# Designing a minibinder for a Methylocystis plasmid stabilization protein

Target, the plasmid stabilization protein from Methylocystis: MTRKVAFSNATLRDLDEIFEYLAEQSQDLARARRLLDSILDHLEKIASFSTMFGRPRDELALGLRGFAYKKYVIYLRYEGKSLLVVNILHARRDAQALFGPEGGPSP

Starting binder: ESETERRRKRAKRQYDAGAAKLEAEMKAARESKDGEEEKEKKRKIVRKLARRVLFYFLKTRYPDRDNQ

Predicted structure:
């Protein structure tokens, strides 16, 4: 079952921030574009498999899964025929500050 | 030529034009010797252009997707 990749508004804002950061740091828009292409290609490939990717991260939000890709952690939720990308965060960001604690302390 | 391909080509042209302008504005902002207020105005211009460039980047990859 091939799923369609969908983007939350938060992910669109994350991509804006990532693109701006990469463009400014590299001074090379082609390099920034290639990284974005790589991320999106990876998401499309994941969506083409029937298996669910990423580690369950229910401690951050119910149904949330996450996996690392390059210097980012990609958060996603499987929603029927869609693979919803919830956020794309730099790996050094504190995810608990963004999603908030649910239930108990997280390591 | 399909409608999807026409949408993709339009988005590509808009991306190319926006990317060229964004590169110019990033260079101007980096090389500016202006005061902090003028630097902030240039940073806002760069952010606005970057969002527009990203929009057309995504439109080129997903010409039929109706994202907000």
């Amino acid at each position: 079952m091939t799923r369609k990749v969908a983007f939350s508004n938060a992910t669109l804002r994350d991509l804006d921030e990532i693109f701006e950061y990469l463009a400014e740091q590299s001074q090379d828009l082609a390099r920034a574009r290639r990284l974005l292409d790589s991320i999106l290609d990876h998401l499309e490939k994941i969506a083409s498999f029937s298996t669910m990717f990423g580690r369950p991260r229910d401690e951050l939000a119910l149904g949330l899964r996450g996996f690392a890709y390059k210097k980012y952690v990609i958060y996603l939720r499987y929603e029927g025929k869609s693979l919803l990308v919830v956020n794309i965060l730099h790996a050094r960001r504190d995810a608990q500050a963004l999603f908030g604690p649910e239930g108990g302390p997280s390591p | 030529e399909s409608e999807t391909e026409r949408r993709r080509k339009r988005a590509k042209r808009q991306y190319d034009a926006g990317a060229a302008k964004l590169e110019a504005e990033m260079k101007a902002a980096r090389e500016s010797k202006d005061g902090e207020e003028e630097k902030e105005k240039k940073r806002k211009i760069v952010r606005k252009l970057a969002r527009r460039v990203l929009f057309y980047f995504l439109k080129t990859r997903y010409p039929d997707r109706d994202n907000q």

All structures and binding changes here are computed from modelled interfaces, not measured.

## Step 1: L22->K + L58->F

Problem: How does this variant bind compared with the incumbent, the best design so far?

Solution: Far more weakly, the model predicts, and no reliable pose emerges. In the starting design, which stays, binder L22 (helix 1) rests against target F19 and L29, while L58 (helix 2) grazes target L12 and L40. Charge on a greasy patch or added bulk could be responsible.

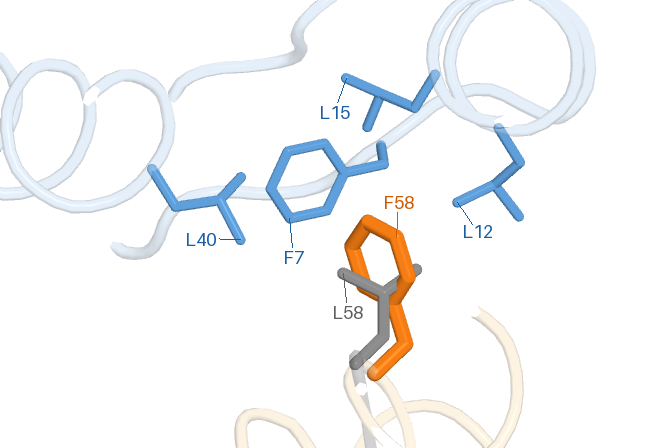
Binder L58->F near target F7, L12, L15 and L40, with the old side chain gray, the new orange and target residues blue. Throughout, dashed lines are the polar contacts of just the one model drawn; the text counts only contacts that most of the models share.

## Step 2: R47->E + F57->A

Problem: Does this helix 2 pair gain or lose affinity?

Solution: Neither, by prediction, so the incumbent stays. Binder position 47 touches target E20 with either charge. F57 covers target R33, L36, D37 and L40, whereas alanine reaches only R33. Binder L54 picks up target L36, perhaps compensating.

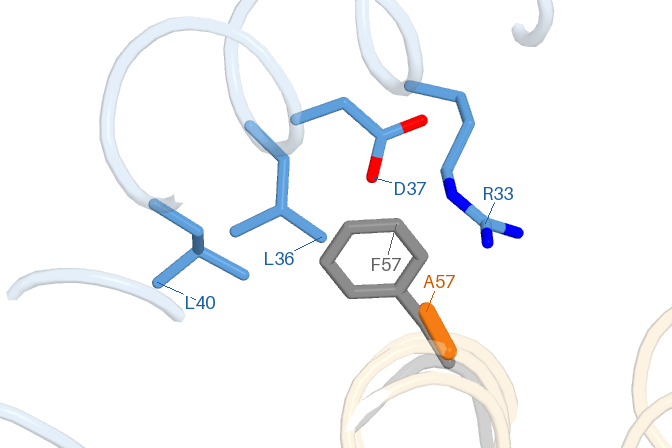
Binder F57->A beside target R33, L36, D37 and L40.

## Step 3: F57->L + R61->H

Problem: Does this pair hurt binding?

Solution: Yes, predicted binding suffers greatly. Leucine keeps target L36 and D37 but loses R33 and L40. Further along helix 2, histidine trades R61's salt bridges with target D37 and D41 for hydrogen bonds to D37 and E44. Either loss may matter.

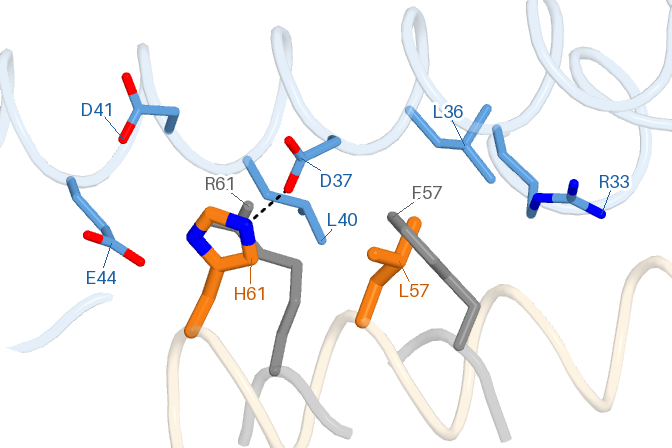
Binder R61->H and F57->L with target R33, L36, D37, L40, D41 and E44.

## Step 4: E23->A + R61->Q

Problem: Do these substitutions disrupt association?

Solution: Yes, severely in the model. Binder E23 (helix 1) leans on target L29, which alanine only brushes. Glutamine replaces R61's salt bridges with no lasting contact. The pose shifts, and binder R30 loses its hydrogen bond to target Q27.

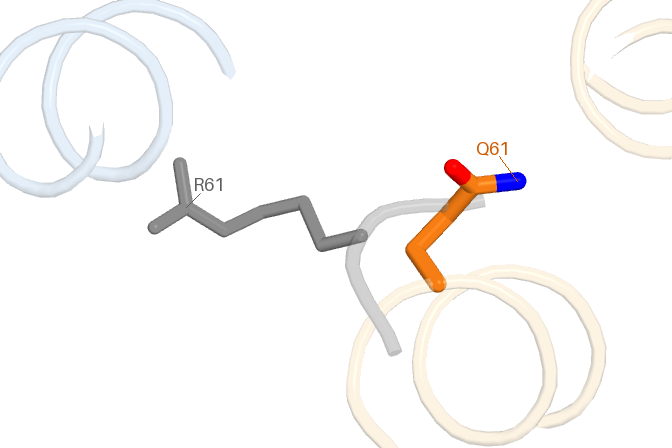
Binder R61->Q, with the old binder laid onto the new pose and no target residue close enough to draw.

## Step 5: A50->D + F57->I

Problem: Is this a gain-of-binding variant?

Solution: No, predicted binding falls sharply, with no dependable pose. Binder A50 (helix 2) sits against target F19, close to acidic D16 and E20, plausibly a hostile place for aspartate. Replacing F57's broad ring with branched isoleucine may also contribute.

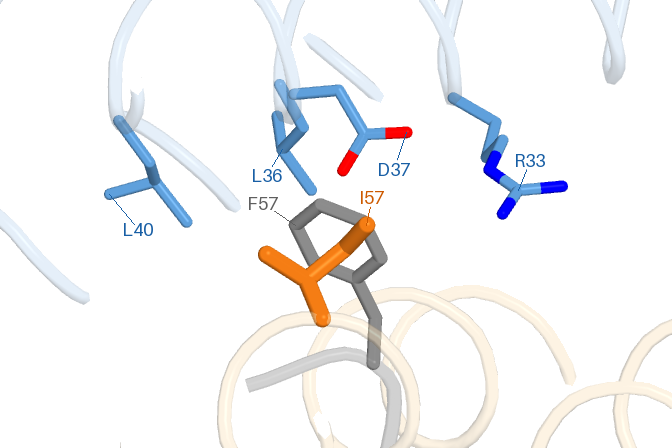
Binder F57->I near target R33, L36, D37 and L40.

## Step 6: E23->N + R61->Y

Problem: Would this pair make the binder better or worse?

Solution: Neither, as computed, and the incumbent stays. Asparagine touches target L29 and A30, while tyrosine gives up R61's salt bridges and skims target E44. The pose shifts, and new salt bridges, binder R8 to target E44 and binder D16 to target R33, may offset the loss.

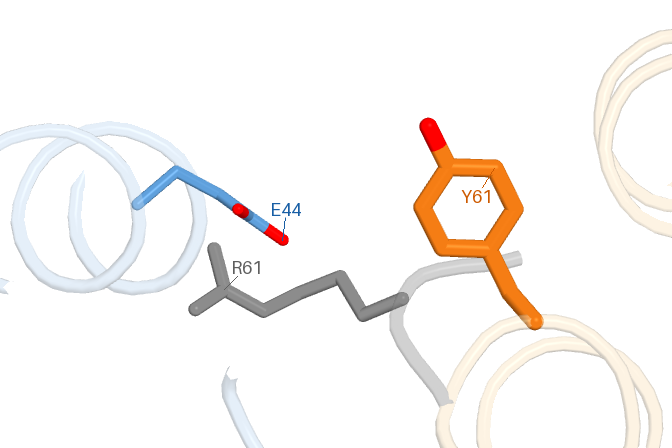
Binder R61->Y near target E44, with the old binder laid onto the new pose.

## Step 7: M26->E + L58->F

Problem: How does this variant compare with the incumbent?

Solution: Its predicted binding is far weaker, with no trustworthy pose. Binder M26 (helix 1) lies against target A23 and L29, nonpolar partners ill suited to glutamate. But L58->F also appears in step 1, so it could underlie both losses.

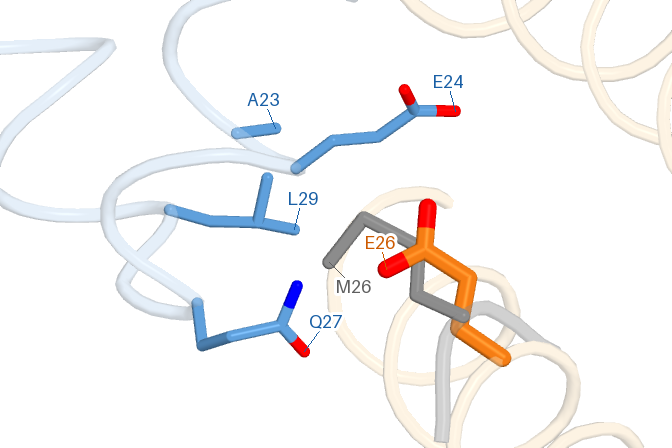
Binder M26->E near target A23, E24, Q27 and L29, with the variant laid onto the earlier pose.

## Step 8: L22->W + E23->K

Problem: Is affinity gained or lost here?

Solution: Predicted affinity is about level, so neither substitution is kept. Tryptophan leaves target F19 and spreads across A23, Q27 and L29. Lysine loses E23's contact with target L29 and finds no stable partner. The effects may cancel.

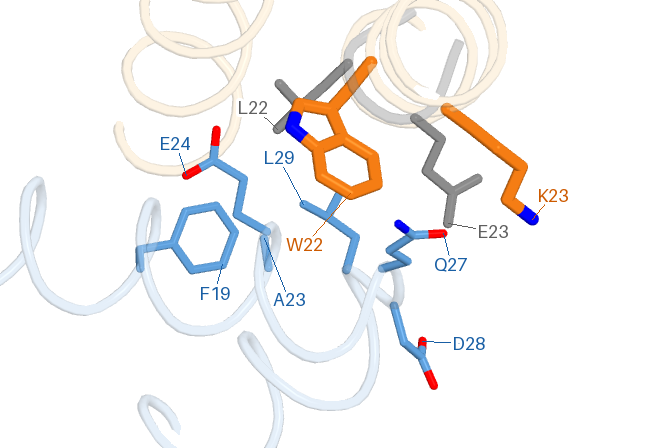
Binder L22->W and E23->K with target F19, A23, E24, Q27, D28 and L29.

## Step 9: R51->H + R61->M

Problem: Does binding suffer with this pair?

Solution: Yes, in the prediction. Binder R51 (helix 2) touches target D16; histidine hydrogen-bonds to D16 and E20 and meets F19. Methionine, however, loses R61's salt bridges and holds nothing steadily, and the pose shifts. Local gains need not improve the whole interface.

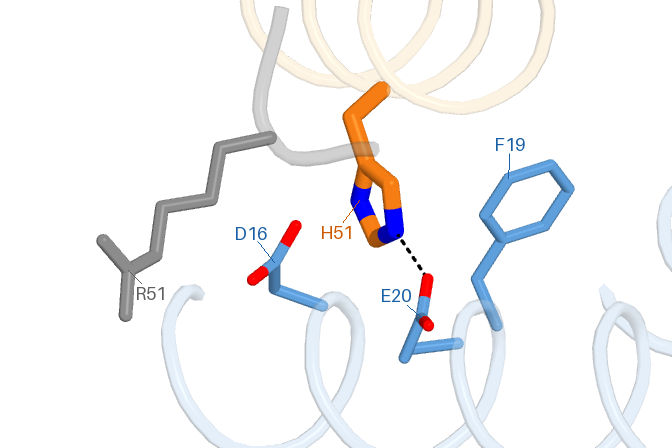
Binder R51->H with target D16, F19 and E20.

## Step 10: M26->W + Y62->D

Problem: Is association disrupted by these substitutions?

Solution: Yes, modelled association weakens. Tryptophan keeps M26's partners and adds target Q27. Binder Y62, in the loop after helix 2, lies against target F7 and hydrogen-bonds to E44; aspartate instead pairs with target K4. The pose shifts, possibly because that aromatic anchor is gone.

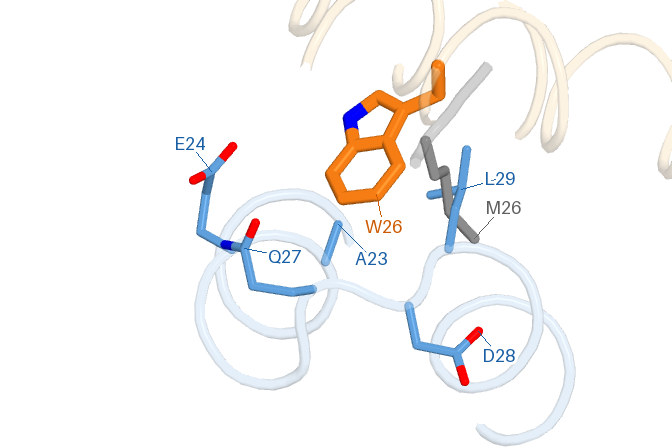
Binder M26->W near target A23, E24, Q27, D28 and L29, with the old binder laid onto the new pose.

## Step 11: V46->I + Y62->G

Problem: Should this count as a gain of binding?

Solution: No, the predicted loss is large and the pose is different. Binder V46 (helix 2) grazes target E24, whereas isoleucine meets F19, E20 and A23. Glycine abandons target F7 and E44, merely brushing K4 and V5. Again, losing Y62 is a plausible cause.

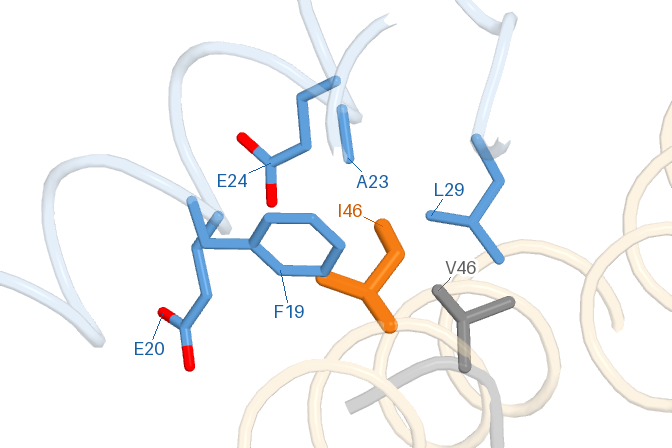
Binder V46->I near target F19, E20, A23, E24 and L29, with the old binder laid onto the new pose.

## Step 12: L22->W + E23->Y

Problem: Would these make binding worse or better?

Solution: Better, the model predicts, and this becomes the incumbent. Tryptophan again spans target A23, Q27 and L29. Tyrosine, where glutamate simply touched L29, lies along target D28 and L29 and hydrogen-bonds to D28 and the L29 backbone. Only position 23 differs from step 8, so tyrosine outperforms lysine here, probably by combining ring packing with hydrogen bonding.

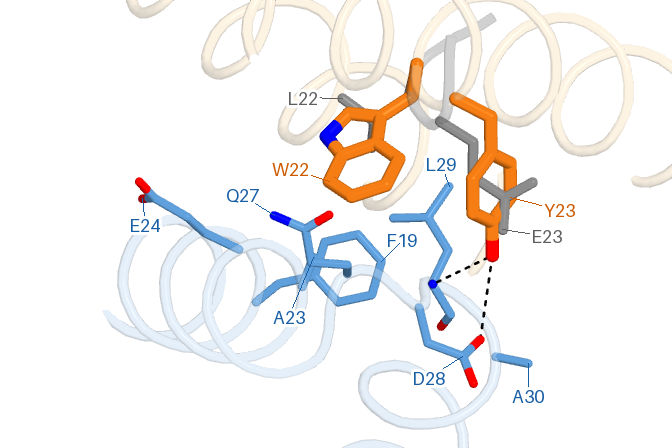
Binder L22->W and E23->Y with target F19, A23, E24, Q27, D28, L29 and A30.

## Step 13: M26->F + R61->W

Problem: How does this variant bind relative to the new incumbent?

Solution: Much more weakly by prediction, without a credible pose. In the incumbent, binder M26 touches target E24 and Q27, and R61 forms salt bridges with target D37, D41 and E44. A rigid ring might fit poorly at either site; this step cannot separate them.

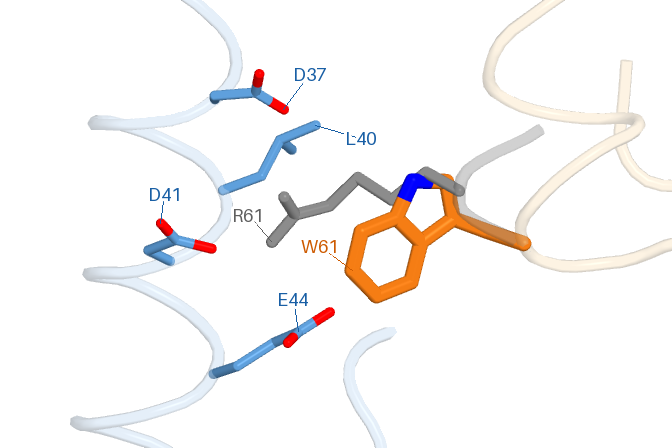
Binder R61->W near target D37, L40, D41 and E44, with the variant laid onto the earlier pose.

## Step 14: W22->Y + Y23->E

Problem: Does affinity rise or fall?

Solution: Predicted affinity falls. Tyrosine at 22 hydrogen-bonds to the target's A23 backbone but loses Q27. Glutamate at 23 forfeits the hydrogen bonds to target D28 and L29, consistent with Y23 mattering.

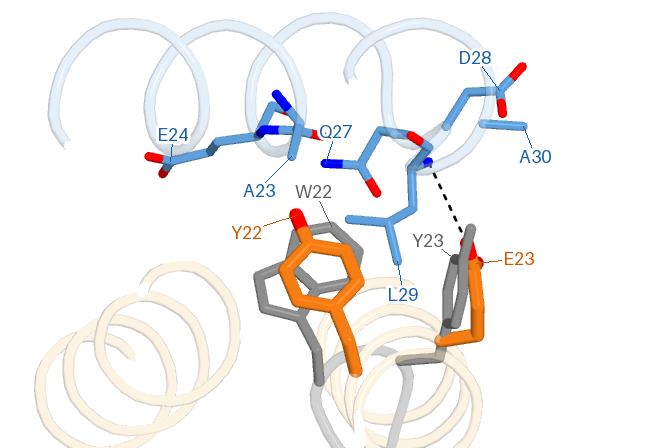
Binder W22->Y and Y23->E with target A23, E24, Q27, D28, L29 and A30.

## Step 15: W22->L + R61->Y

Problem: Is this pair harmful to binding?

Solution: Yes, greatly, as computed. Leucine only grazes target L29, and tyrosine at 61 only grazes E44. The pose shifts and binder Y23 loses its hydrogen bonds. Since R61->Y is tolerated in step 6, W22 may help position Y23, though the backgrounds differ.

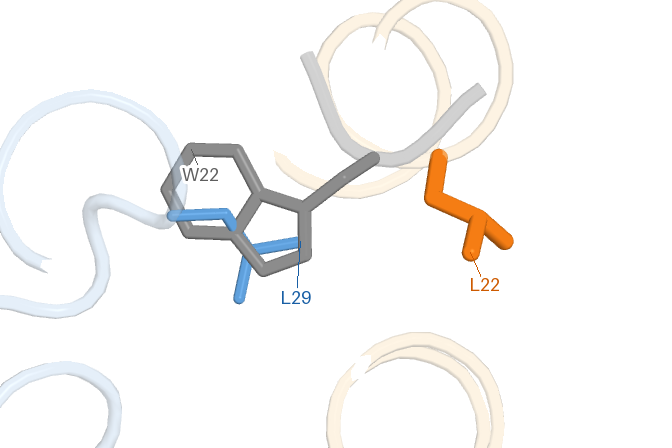
Binder W22->L near target L29, with the old binder laid onto the new pose.

## Step 16: A50->V + F57->M

Problem: Does this pair disrupt association?

Solution: Yes, predicted association is weaker. Valine keeps alanine's contacts with target F19 and E20, while methionine loses F57's reach to L40. Binder M26 and R30 also release target Q27, so the larger valine may nudge the helices.

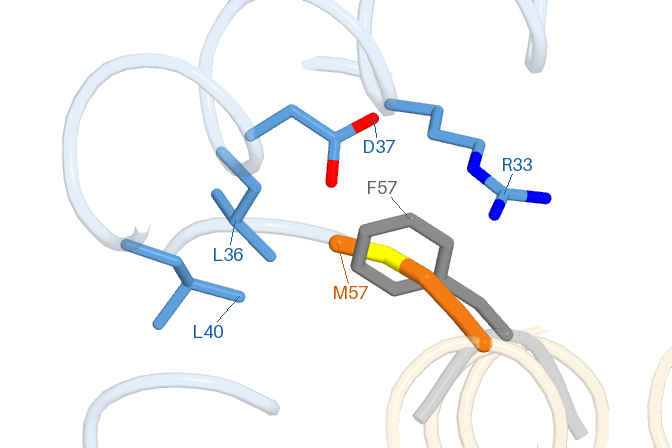
Binder F57->M with target R33, L36, D37 and L40.

## Step 17: R30->L + A50->D

Problem: Does this variant gain binding?

Solution: No, computed binding drops steeply and no convincing pose is found. Leucine cannot make the hydrogen bond from binder R30 (helix 1) to target Q27. Aspartate at 50 again faces target F19 and E20, and its recurrence from step 5 makes it the likelier culprit.

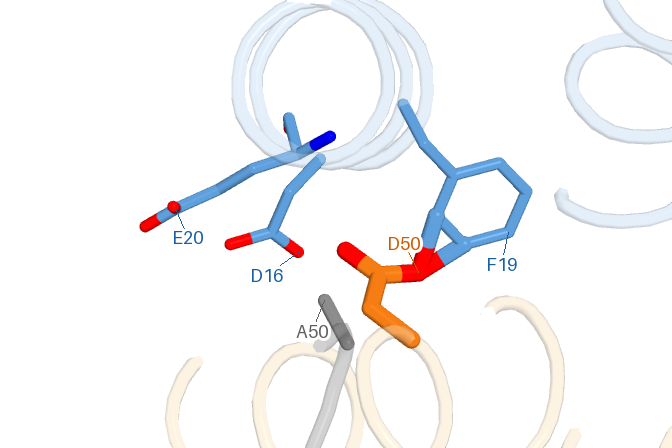
Binder A50->D near target D16, F19 and E20.

## Step 18: A29->W + R61->W

Problem: Would this binder be better or worse?

Solution: Better, by prediction, and it becomes the incumbent. Binder A29 (helix 1) has no lasting contact, and tryptophan there just brushes target E24. W61 replaces the salt bridges with a broad ring against target D37, L40 and D41, hydrogen-bonding to D37. That looks the likelier contributor, but neither substitution is tested alone. The result also casts suspicion on M26->F in step 13.

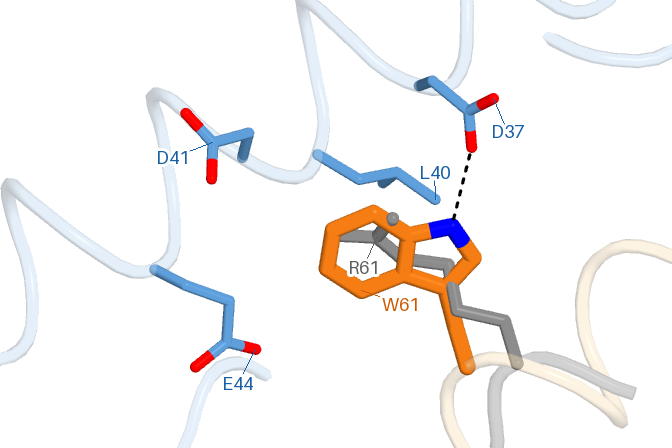
Binder R61->W with target D37, L40, D41 and E44.

## Step 19: T60->E + R65->D

Problem: How does this variant's binding compare with the incumbent's?

Solution: It is predicted to be about the same, so the incumbent stays. Binder position 60 (helix 2), previously without a steady partner, gains a salt bridge to target R33. Loop residue 65 swaps a like-charge approach to target K4 for a salt bridge, but loses its hydrogen bond to the V5 backbone. Exposed charge pairs may simply add little.

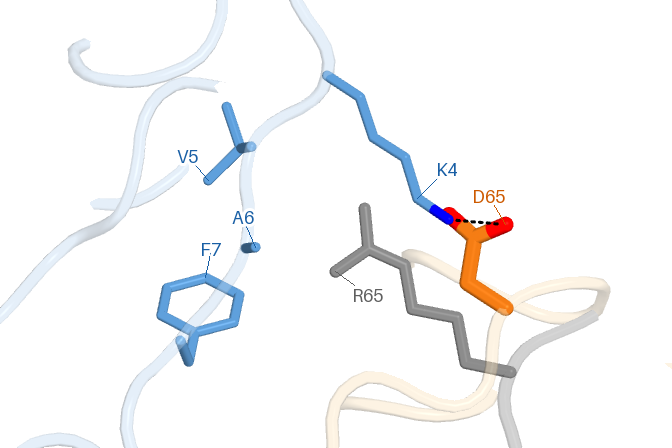
Binder R65->D with target K4, V5, A6 and F7.

## The final design

The best design comes from step 18 and carries L22->W + E23->Y + A29->W + R61->W. It is predicted to bind better than the start, with a confidently modelled interface.

Final binder: ESETERRRKRAKRQYDAGAAKWYAEMKAWRESKDGEEEKEKKRKIVRKLARRVLFYFLKTWYPDRDNQ

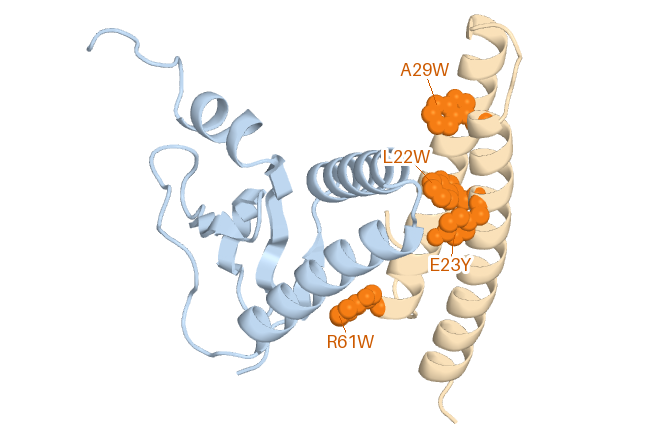
The final complex, target pale blue and binder pale orange, with side chains that differ from the start as orange spheres.

## What this target wants

The predictions favor large aromatics that can also hydrogen-bond. On helix 1, binder W22 and Y23 cover the target's A23, Q27, D28 and L29, with R30 hydrogen-bonding to Q27. At the other end, binder W61, accompanied by W29, suits target D37, L40 and D41, and Y62 links target F7 and E44.

Between them, the predictions favor a nonpolar helix 2 face: small A50, with V53 and L54, against target F19, and F57 against L36 and L40, although alanine at 57 is tolerated in one pairing.

They disfavor variants carrying aspartate at 50 or phenylalanine at 58, or replacing M26 or Y62, and extra salt bridges bring no clear gain. Because every substitution comes with a partner, these preferences remain inferences.